Target, a bacterial sulfurtransferase TusA family protein: MTTSIAADKVLDCTGLLCPIPVIKTSKAIKEIEVGQVLKMIATDPGAPADMEAWAKQTGNELLASEKENGTFVFFIRRTQ

Starting nanobody, numbered sequentially along the chain rather than by an antibody scheme: QVQLQESGGGLVQAGGSLRLSCAASERNLNYYMIGWFRQAPGREREFLAQIYWGNGITYYAESVKDRTTISRDNAKNTVYLEMNNLNADDTGIYFCAAFNVFLGYDEDDYEYWGQGTQVTVSS

The two are predicted to dock like this:
Amino acid sequence: MTTSIAADKVLDCTGLLCPIPVIKTSKAIKEIEVGQVLKMIATDPGAPADMEAWAKQTGNELLASEKENGTFVFFIRRTQ
Amino acid sequence: QVQLQESGGGLVQAGGSLRLSCAASERNLNYYMIGWFRQAPGREREFLAQIYWGNGITYYAESVKDRTTISRDNAKNTVYLEMNNLNADDTGIYFCAAFNVFLGYDEDDYEYWGQGTQVTVSS
Repeated sequence: MTTSIAADKVLDCTGLLCPIPVIKTSKAIKEIEVGQVLKMIATDPGAPADMEAWAKQTGNELLASEKENGTFVFFIRRTQ
Repeated sequence: QVQLQESGGGLVQAGGSLRLSCAASERNLNYYMIGWFRQAPGREREFLAQIYWGNGITYYAESVKDRTTISRDNAKNTVYLEMNNLNADDTGIYFCAAFNVFLGYDEDDYEYWGQGTQVTVSS
């Protein structure tokens, strides 16, 4: 099921392995404004757990975590 | 706060090998990237290799990947660098460095650095 959340920036991390998707997410989130939403796409099976840990440690809000045809899609709101 | 201490440097003959150790003070390195760099006199610091502690996945600079191995020992909280077939251009100070992958995203984000260990390759 595809979420209806609008994203202000899309980050494609498909084909990249842990921890690269998280590292790129940390850079990309700083490129949007507080309150804006980043959509990140990954294929690494470790990405859901890493994104949960990342959101908790950084304080950013993980709005949605979905799986679509072997890819993982995350929507993150910058809070700080 | 991560404290890093390199060891294993010294004088080596050309064609020989180096084996360096980097002991880390932090007990939980799970989300840390640990890397090795070197700096020859008068040159900029050069990335050699890095290992993600959490899963052991390694990354190497193209210039050295055919003769270099980075590894870890979880029990000793230590990262190792091995490099074979040394030549005079490998002379320099070798540094261990670390960053938390949740907070950094490139080579400028290595936050914690060891004091360095000298490696000198003689002909």

All structures and binding effects here are computed, and none is measured.

## Candidate 1: position 99

When the swap of phenylalanine 99 to tryptophan is introduced into the starting nanobody, predicted binding is essentially unchanged. Phe99, in CDR3, has no stable contact with the target, while the larger indole reaches the target's Ile23. That added contact brings no evident gain, and the starting design remains the incumbent, the best design so far.

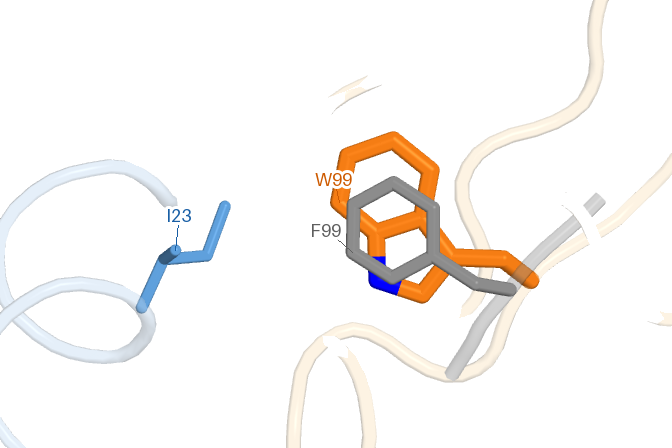
Phenylalanine 99 to tryptophan beside Ile23, with the old side chain in gray, the new one in orange and target residues in blue. Only one of the repeated predictions is pictured each time, with dashes for its possible hydrogen bonds; only those that persist from model to model count as bonds in the text.

## Candidate 2: position 102

Relative to the incumbent, phenylalanine 102 to glutamine is predicted to bind worse. Phe102, in CDR3, lies against the target's helical residues Val22, Ala53, Trp54 and Gln57, and its backbone hydrogen bonds to Ser26. With glutamine, the binder cannot be placed reliably. A flexible polar amide is probably a poor substitute for a ring on this largely nonpolar patch. Phe102 stays.

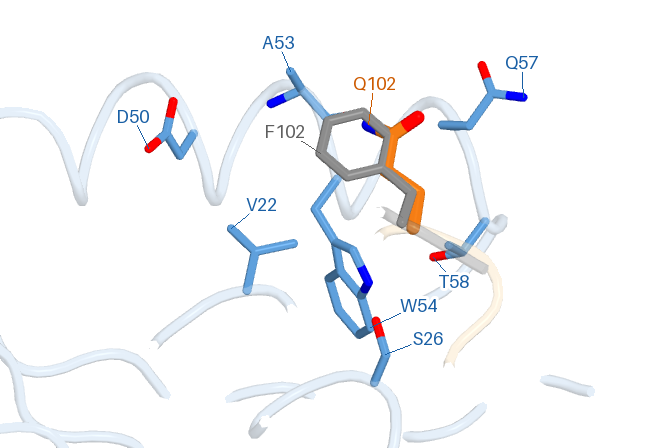
Phenylalanine 102 to glutamine, with target residues including Val22, Ser26, Ala53, Trp54 and Gln57.

## Candidate 3: positions 101 and 102

For the binder carrying valine 101 to methionine and phenylalanine 102 to asparagine, predicted association is disfavored relative to the incumbent. Val101 normally rests on the target's Pro19 and Ile23, but this candidate yields no trustworthy binding geometry. Another amide in place of the ring could account for the loss, though methionine's share is unknown. Both swaps are dropped.

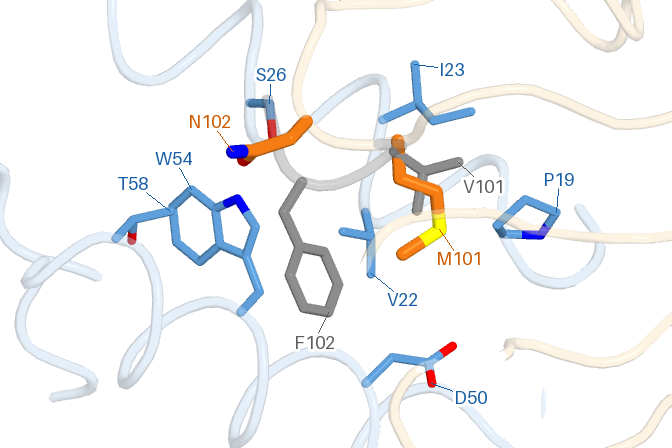
Valine 101 to methionine and phenylalanine 102 to asparagine, with target residues including Pro19, Val22, Ile23 and Trp54.

## Candidate 4: positions 57 and 105

Together, isoleucine 57 to glutamate and tyrosine 105 to glutamate are about neutral for predicted binding. In CDR2, Glu57 touches the target's Leu17 just as isoleucine does. In CDR3, Tyr105 covers the target's Ile23, Lys27 and Lys30; glutamate gives up Ile23, keeps the lysines and forms a salt bridge with Lys30. The charge pair may merely offset lost nonpolar contact and the cost of shedding water. The incumbent stands.

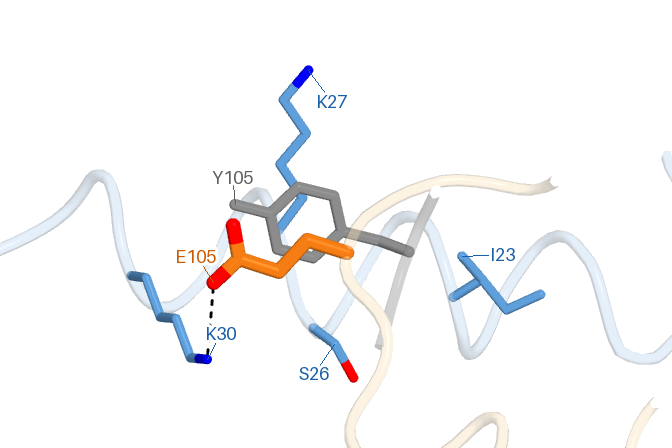
Tyrosine 105 to glutamate, with the target's Ile23, Ser26, Lys27 and Lys30.

## Candidate 5: positions 52 and 59

With tyrosine 52 to phenylalanine and tyrosine 59 to tryptophan, predicted affinity rises above the incumbent's. Both sit in CDR2, facing a target loop. Phe52 keeps tyrosine's contacts with the target's Cys18 and Pro19. Tyr59 only grazes this region, whereas Trp59 settles against Pro19 and Ile20. Elsewhere, hydrogen bonds appear from the binder's Tyr31 to the target's Asp50 and from the binder's Val101 backbone to the target's Ser26.

Aromatic faces pair well with proline rings, so the broader indole is a plausible contributor, but neither swap is tested alone. Both carry forward in the new incumbent.

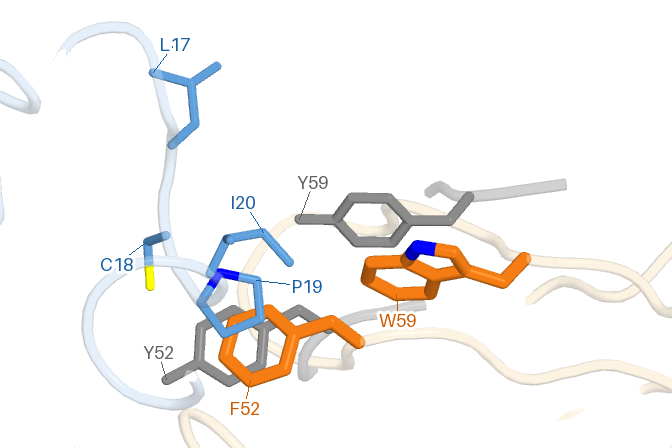
Tyrosine 52 to phenylalanine and tyrosine 59 to tryptophan, with the target's Leu17, Cys18, Pro19 and Ile20.

## Candidate 6: position 100

Per the model, asparagine 100 to tyrosine moves binding neither clearly up nor down. Asn100, in CDR3, brushes the target's Gln57, and tyrosine meets it more fully. The binder's Phe99 also reaches the target's Ile23, and its Asp106 forms a salt bridge with Lys27. In exchange, it loses the Val101 backbone bond to the target's Ser26, Tyr31's packing on Asp50 and Tyr105's on Lys27. Gains and losses seem to cancel, and Asn100 stays.

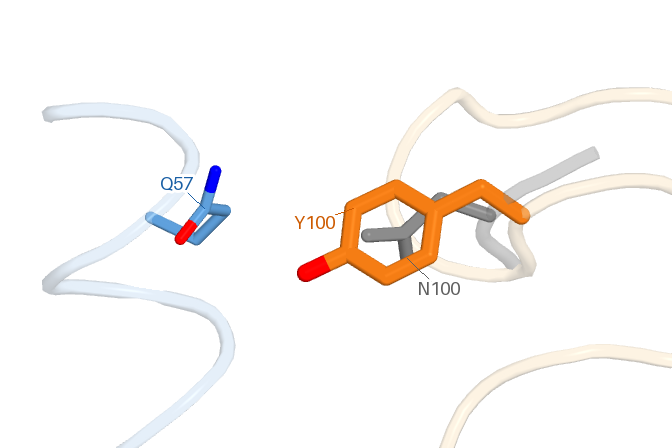
Asparagine 100 to tyrosine, with the target's Gln57.

## Candidate 7: position 103

When leucine 103 to tyrosine is introduced into the incumbent, predicted binding is greatly improved. Leu103, in CDR3, only skims the target's Lys30 and Thr58. Tyrosine lies along the target's Gln57 and Thr58 and hydrogen bonds to the Gln57 backbone, while the binder's Tyr31 gains contact with the target's Ala53. A rigid ring with a polar tip seems well suited to this stretch of helix, offering both surface and a bonding partner. This candidate becomes the incumbent.

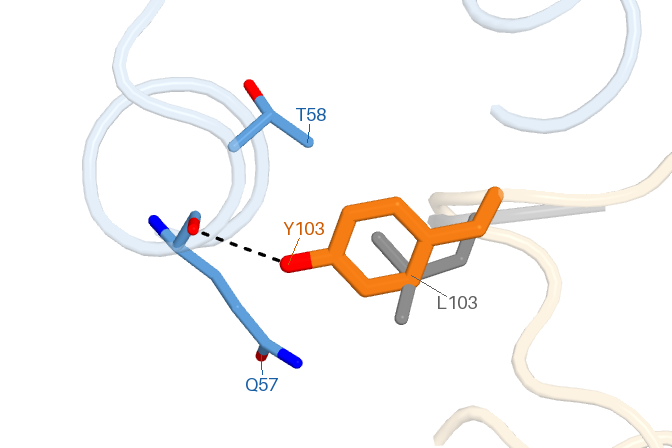
Leucine 103 to tyrosine, with the target's Gln57 and Thr58.

## Candidate 8: positions 57 and 101

Relative to the incumbent, the pairing of isoleucine 57 to methionine and valine 101 to isoleucine is predicted to bind better. Ile57 by now makes only glancing contact with the target's Cys18, whereas the longer methionine reaches Pro19. Ile101 keeps valine's contact with the target's Ile23 and its backbone bond to Ser26, and adds Val22. Either may fill a little more nonpolar space, and this comparison cannot divide the credit. Both are kept.

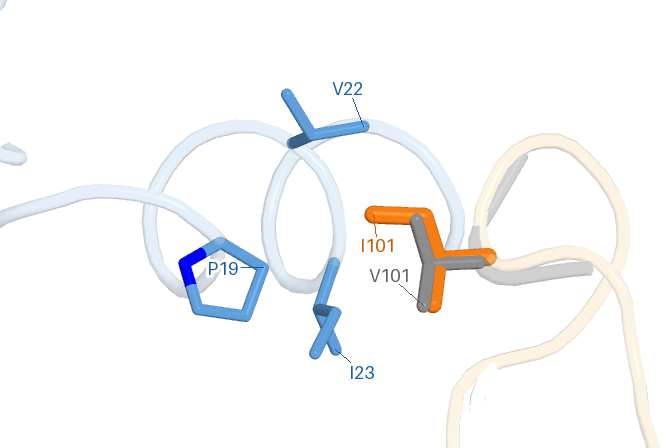
Valine 101 to isoleucine, with the target's Pro19, Val22 and Ile23.

## Candidate 9: positions 33 and 105

For the binder carrying methionine 33 to alanine and tyrosine 105 to leucine, predicted association is strongly disfavored relative to the incumbent. Met33, in CDR1, grazes the target's Ile23, and alanine has no lasting contact. Leu105 still meets the target's Lys27, as tyrosine does. Farther away, the binder's Trp59 leaves the target's Pro19, and the Ile101 backbone loses its bond to the target's Ser26. Met33 may support the binding loops, but the leucine could also be responsible. Neither swap is kept.

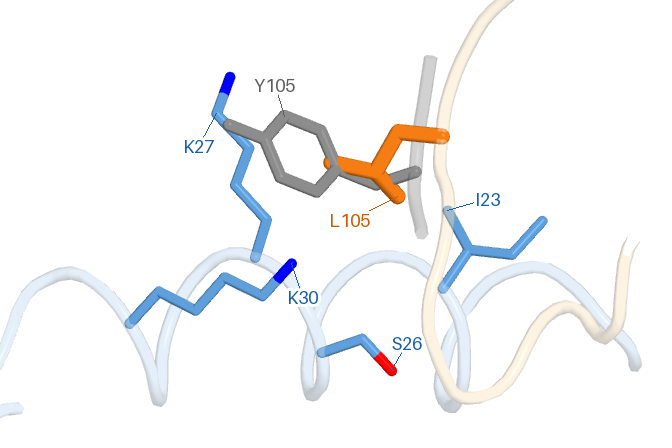
Tyrosine 105 to leucine, with the target's Ile23, Ser26, Lys27 and Lys30.

## Candidate 10: position 103

Tyrosine 103 to arginine is unfavorable for predicted binding. In the incumbent, Tyr103 rests on the target's Gln57 and Thr58, bonds to the Gln57 backbone and uses its own backbone to bond to Lys30. Arginine retains only a faint contact with that lysine. Like charges may repel here, but uncharged leucine also engages poorly, so the missing ring and hydroxyl are the simpler explanation. Tyr103 stays.

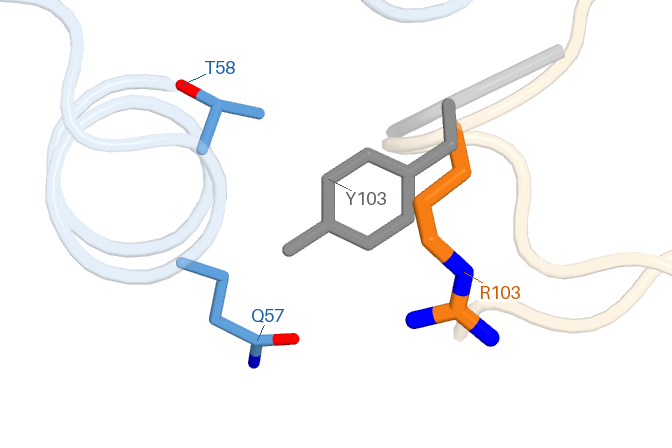
Tyrosine 103 to arginine, with the target's Gln57 and Thr58.

## Candidate 11: position 99

With phenylalanine 99 to tyrosine, predicted affinity rises above the incumbent's. Neither residue holds a stable contact with the target, so the contacts do not explain the gain. The added hydroxyl might help shape CDR3 from within, though that is conjecture. Tyr99 carries forward.

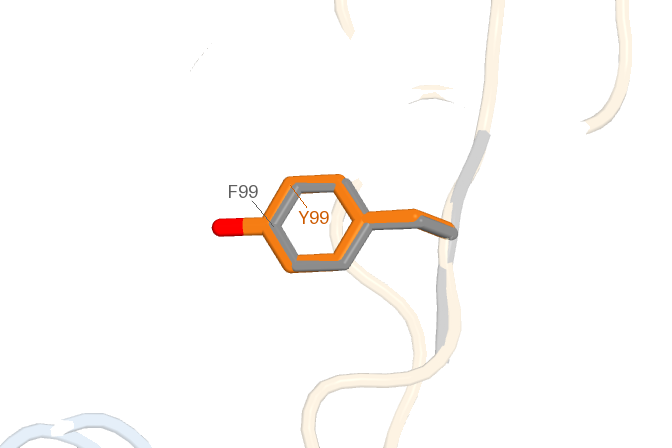
Phenylalanine 99 to tyrosine, with no target residue near enough to be drawn.

## Candidate 12: positions 102 and 103

Per the model, binding after phenylalanine 102 to leucine and tyrosine 103 to serine moves sharply downward. Leu102 still touches the target's Ala53, Trp54 and Gln57, but loses Val22 and the backbone bonds that Phe102 now makes to Ser26 and Trp54. Ser103 hardly reaches the target's Gln57 and Thr58 and lacks tyrosine's hydrogen bonds.

The binder's Tyr31 and Met57 also lose contacts, and Ile101 loses its backbone bond. New contacts from the binder's Ile101, Gly104 and Asp106 do not compensate. Shrinking both neighboring rings probably unseats CDR3, and the incumbent stands.

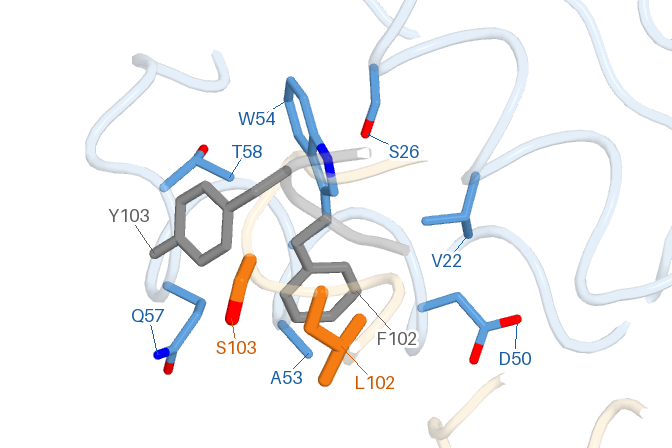
Phenylalanine 102 to leucine and tyrosine 103 to serine, with target residues including Val22, Ala53, Trp54, Gln57 and Thr58.

## Candidate 13: position 31

When tyrosine 31 to arginine is introduced into the incumbent, predicted binding is weakened. Tyr31, in CDR1, lies against the target's Asp50 and Ala53 and hydrogen bonds to Asp50. Arginine could in principle pair with that aspartate, but it bonds to the target's Gln57 instead and gives up the tyrosine's contacts. A ring that holds a hydroxyl in place appears more useful here than an opposite charge. Tyr31 stays.

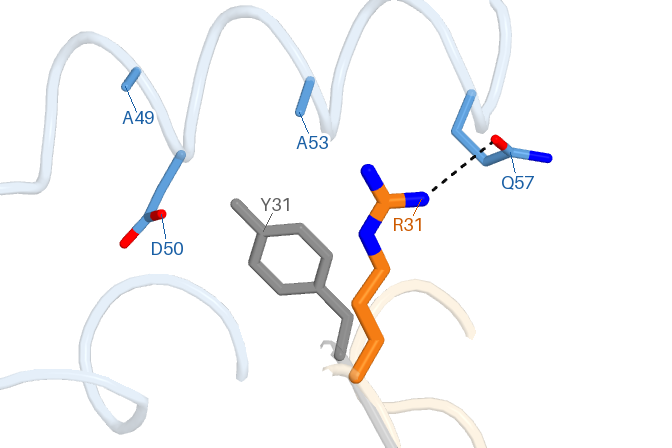
Tyrosine 31 to arginine, with the target's Ala49, Asp50, Ala53 and Gln57.

## Candidate 14: positions 102 and 104

Relative to the incumbent, the pairing of phenylalanine 102 to histidine and glycine 104 to serine is predicted to bind far worse. His102 keeps the backbone bonds and adds a hydrogen bond to the target's Gln57, but leaves Val22 and Ala53. Where Gly104 skims the target's Ser26, serine meets Ser26 and Lys27 and bonds through its backbone to Lys30. The binder's Tyr31 loses the target's Asp50, and its Met57 loses Pro19. The added polar contacts apparently cannot replace what is lost, though either swap may contribute. Both are dropped.

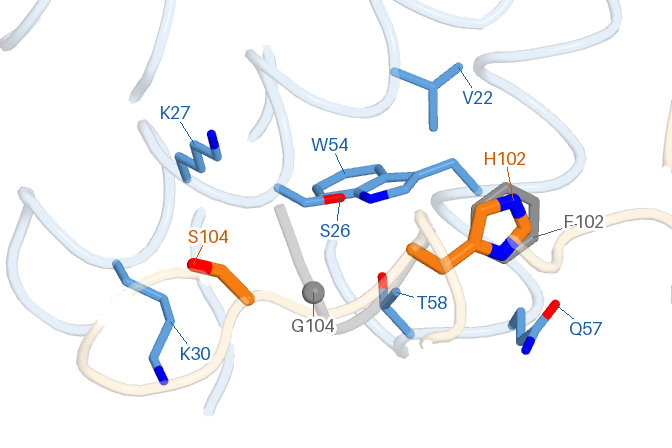
Phenylalanine 102 to histidine and glycine 104 to serine, with target residues including Val22, Ser26, Lys27, Lys30, Trp54 and Gln57.

## Candidate 15: position 102

For the binder carrying only phenylalanine 102 to leucine, predicted association is strongly disfavored relative to the incumbent. Leucine preserves the backbone bonds to the target's Ser26 and Trp54 and still touches Trp54 and Gln57, but misses Val22 and Ala53. The binder's Tyr31 also comes away from the target's Asp50 and Ala53. Nonpolar character alone seems insufficient without the ring's size and flat shape. This swap could account for much of the loss in candidate 12, and Phe102 stays.

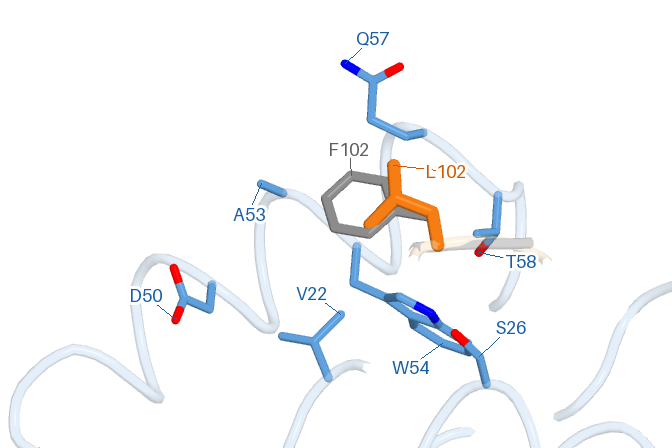
Phenylalanine 102 to leucine, with target residues including Val22, Ser26, Asp50, Ala53, Trp54 and Gln57.

## Candidate 16: positions 55 and 102

Together, asparagine 55 to methionine and phenylalanine 102 to tyrosine are highly unfavorable for predicted binding. Asn55, in CDR2, hydrogen bonds to the backbone of the target's Cys18, while methionine merely leans on that residue. Tyr102 gains the target's Thr58 but loses Ala53 and the backbone bond to Trp54. The binder's Tyr31 again parts from the target's Asp50 and Ala53. The extra hydroxyl may displace the ring, but the lost asparagine bond is also a plausible cause. The incumbent stands.

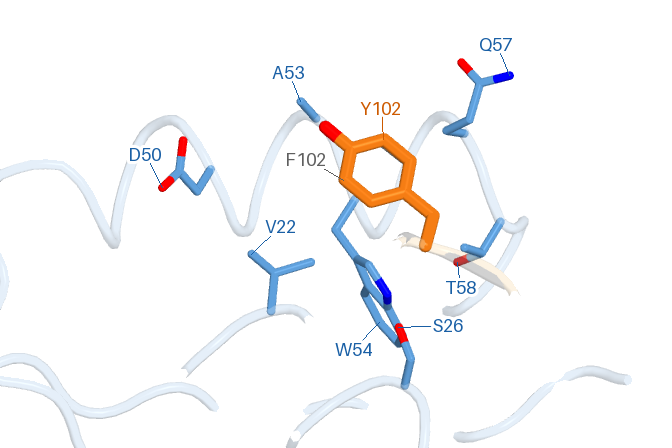
Phenylalanine 102 to tyrosine, with target residues including Val22, Asp50, Ala53, Trp54, Gln57 and Thr58.

## Candidate 17: positions 52 and 102

With phenylalanine 52 to tryptophan and phenylalanine 102 to glutamate, predicted affinity sinks far below the incumbent's. The binder docks differently. Residue 52 moves from the target's Cys18 and Pro19 to Val22, Ile23 and Ser26, while Glu102 abandons the phenylalanine site and makes a backbone bond to the target's Lys27. Burying a carboxylate on a largely nonpolar patch is costly, which may drive the shift, although the bulkier tryptophan could play a part. Neither swap is kept.

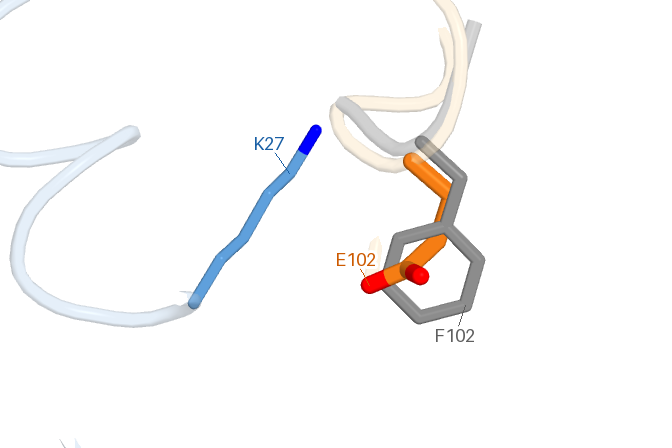
Phenylalanine 102 to glutamate near the target's Lys27, with the old binder laid onto the new pose.

## Candidate 18: positions 101 and 105

Per the model, binding after isoleucine 101 to valine and tyrosine 105 to phenylalanine moves downward. Valine keeps the contact with the target's Ile23 and the backbone bond to Ser26 but no longer reaches Val22. Phe105 meets the target's Lys27 as tyrosine does. The shorter side chain at 101 is the likelier cause, though this pair alone cannot establish that. The incumbent stands.

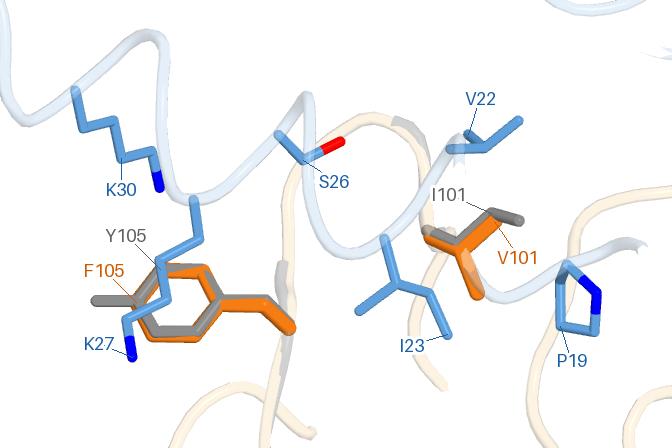
Isoleucine 101 to valine and tyrosine 105 to phenylalanine, with target residues including Val22, Ile23, Ser26 and Lys27.

## Candidate 19: position 105

When tyrosine 105 to phenylalanine is introduced alone, predicted binding is essentially unchanged. The ring stays on the target's Lys27 and also touches Ile23, so the hydroxyl appears dispensable. This points to valine 101 as the source of the loss in candidate 18, and suggests that isoleucine's reach to the target's Val22 matters. Tyr105 stays.

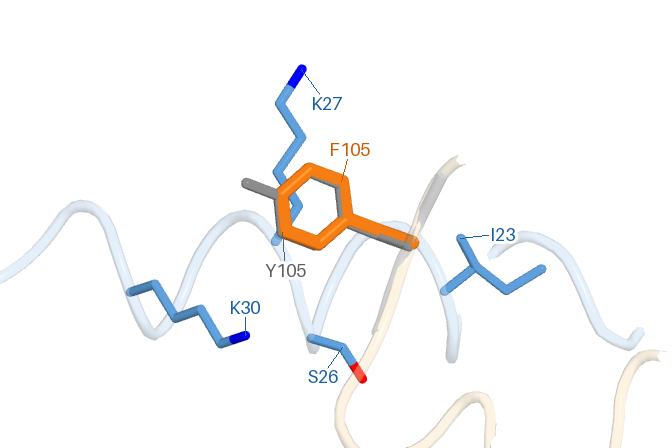
Tyrosine 105 to phenylalanine, with the target's Ile23, Ser26, Lys27 and Lys30.

## The final design and what the target wants

The best design overall is candidate 11: QVQLQESGGGLVQAGGSLRLSCAASERNLNYYMIGWFRQAPGREREFLAQIFWGNGMTWYAESVKDRTTISRDNAKNTVYLEMNNLNADDTGIYFCAAYNIFYGYDEDDYEYWGQGTQVTVSS

It carries Phe52, Met57, Trp59, Tyr99, Ile101 and Tyr103 as its changes. It is predicted to bind far better than the starting nanobody, with a confidently modelled interface.

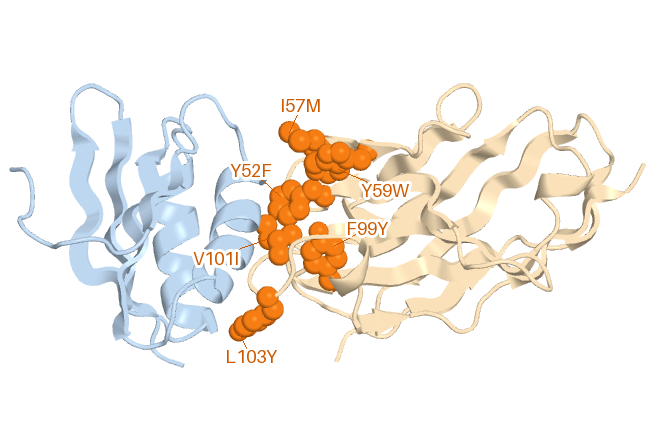
The final complex, with the target in pale blue, the binder in pale orange and side chains that differ from the start as orange spheres.

The predictions favor a CDR3 seated against the target's helices, with backbone bonds to Ser26, Lys30 and Trp54. They favor phenylalanine at binder position 102, spanning the target's Val22, Ala53, Trp54 and Gln57; every candidate that replaces it fares worse, although only glutamine and leucine are tested alone. Beside it, they favor isoleucine at 101 for the target's Val22 and Ile23, and tyrosine at 103 to cover Thr58 and bond to the Gln57 backbone.

Around the target's Cys18 and Pro19, the favored CDR2 offers aromatic and nonpolar surface through Phe52, Met57 and Trp59, with Asn55 bonding to the Cys18 backbone, though their separate contributions are unresolved. In CDR1, tyrosine is favored at 31 for the target's Asp50 and Ala53. Binder position 105 accepts either tyrosine or phenylalanine against the target's Lys27, and tyrosine is favored at 99 for reasons the contacts leave open.

The predictions argue against smaller or more polar residues at binder position 102, arginine at 31 or 103, valine at 101, and trimming Met33 and Tyr105 together. Added salt bridges bring no clear gain in these candidates, and extra contacts are a poor trade when they come at the expense of the existing ring packing and backbone bonds.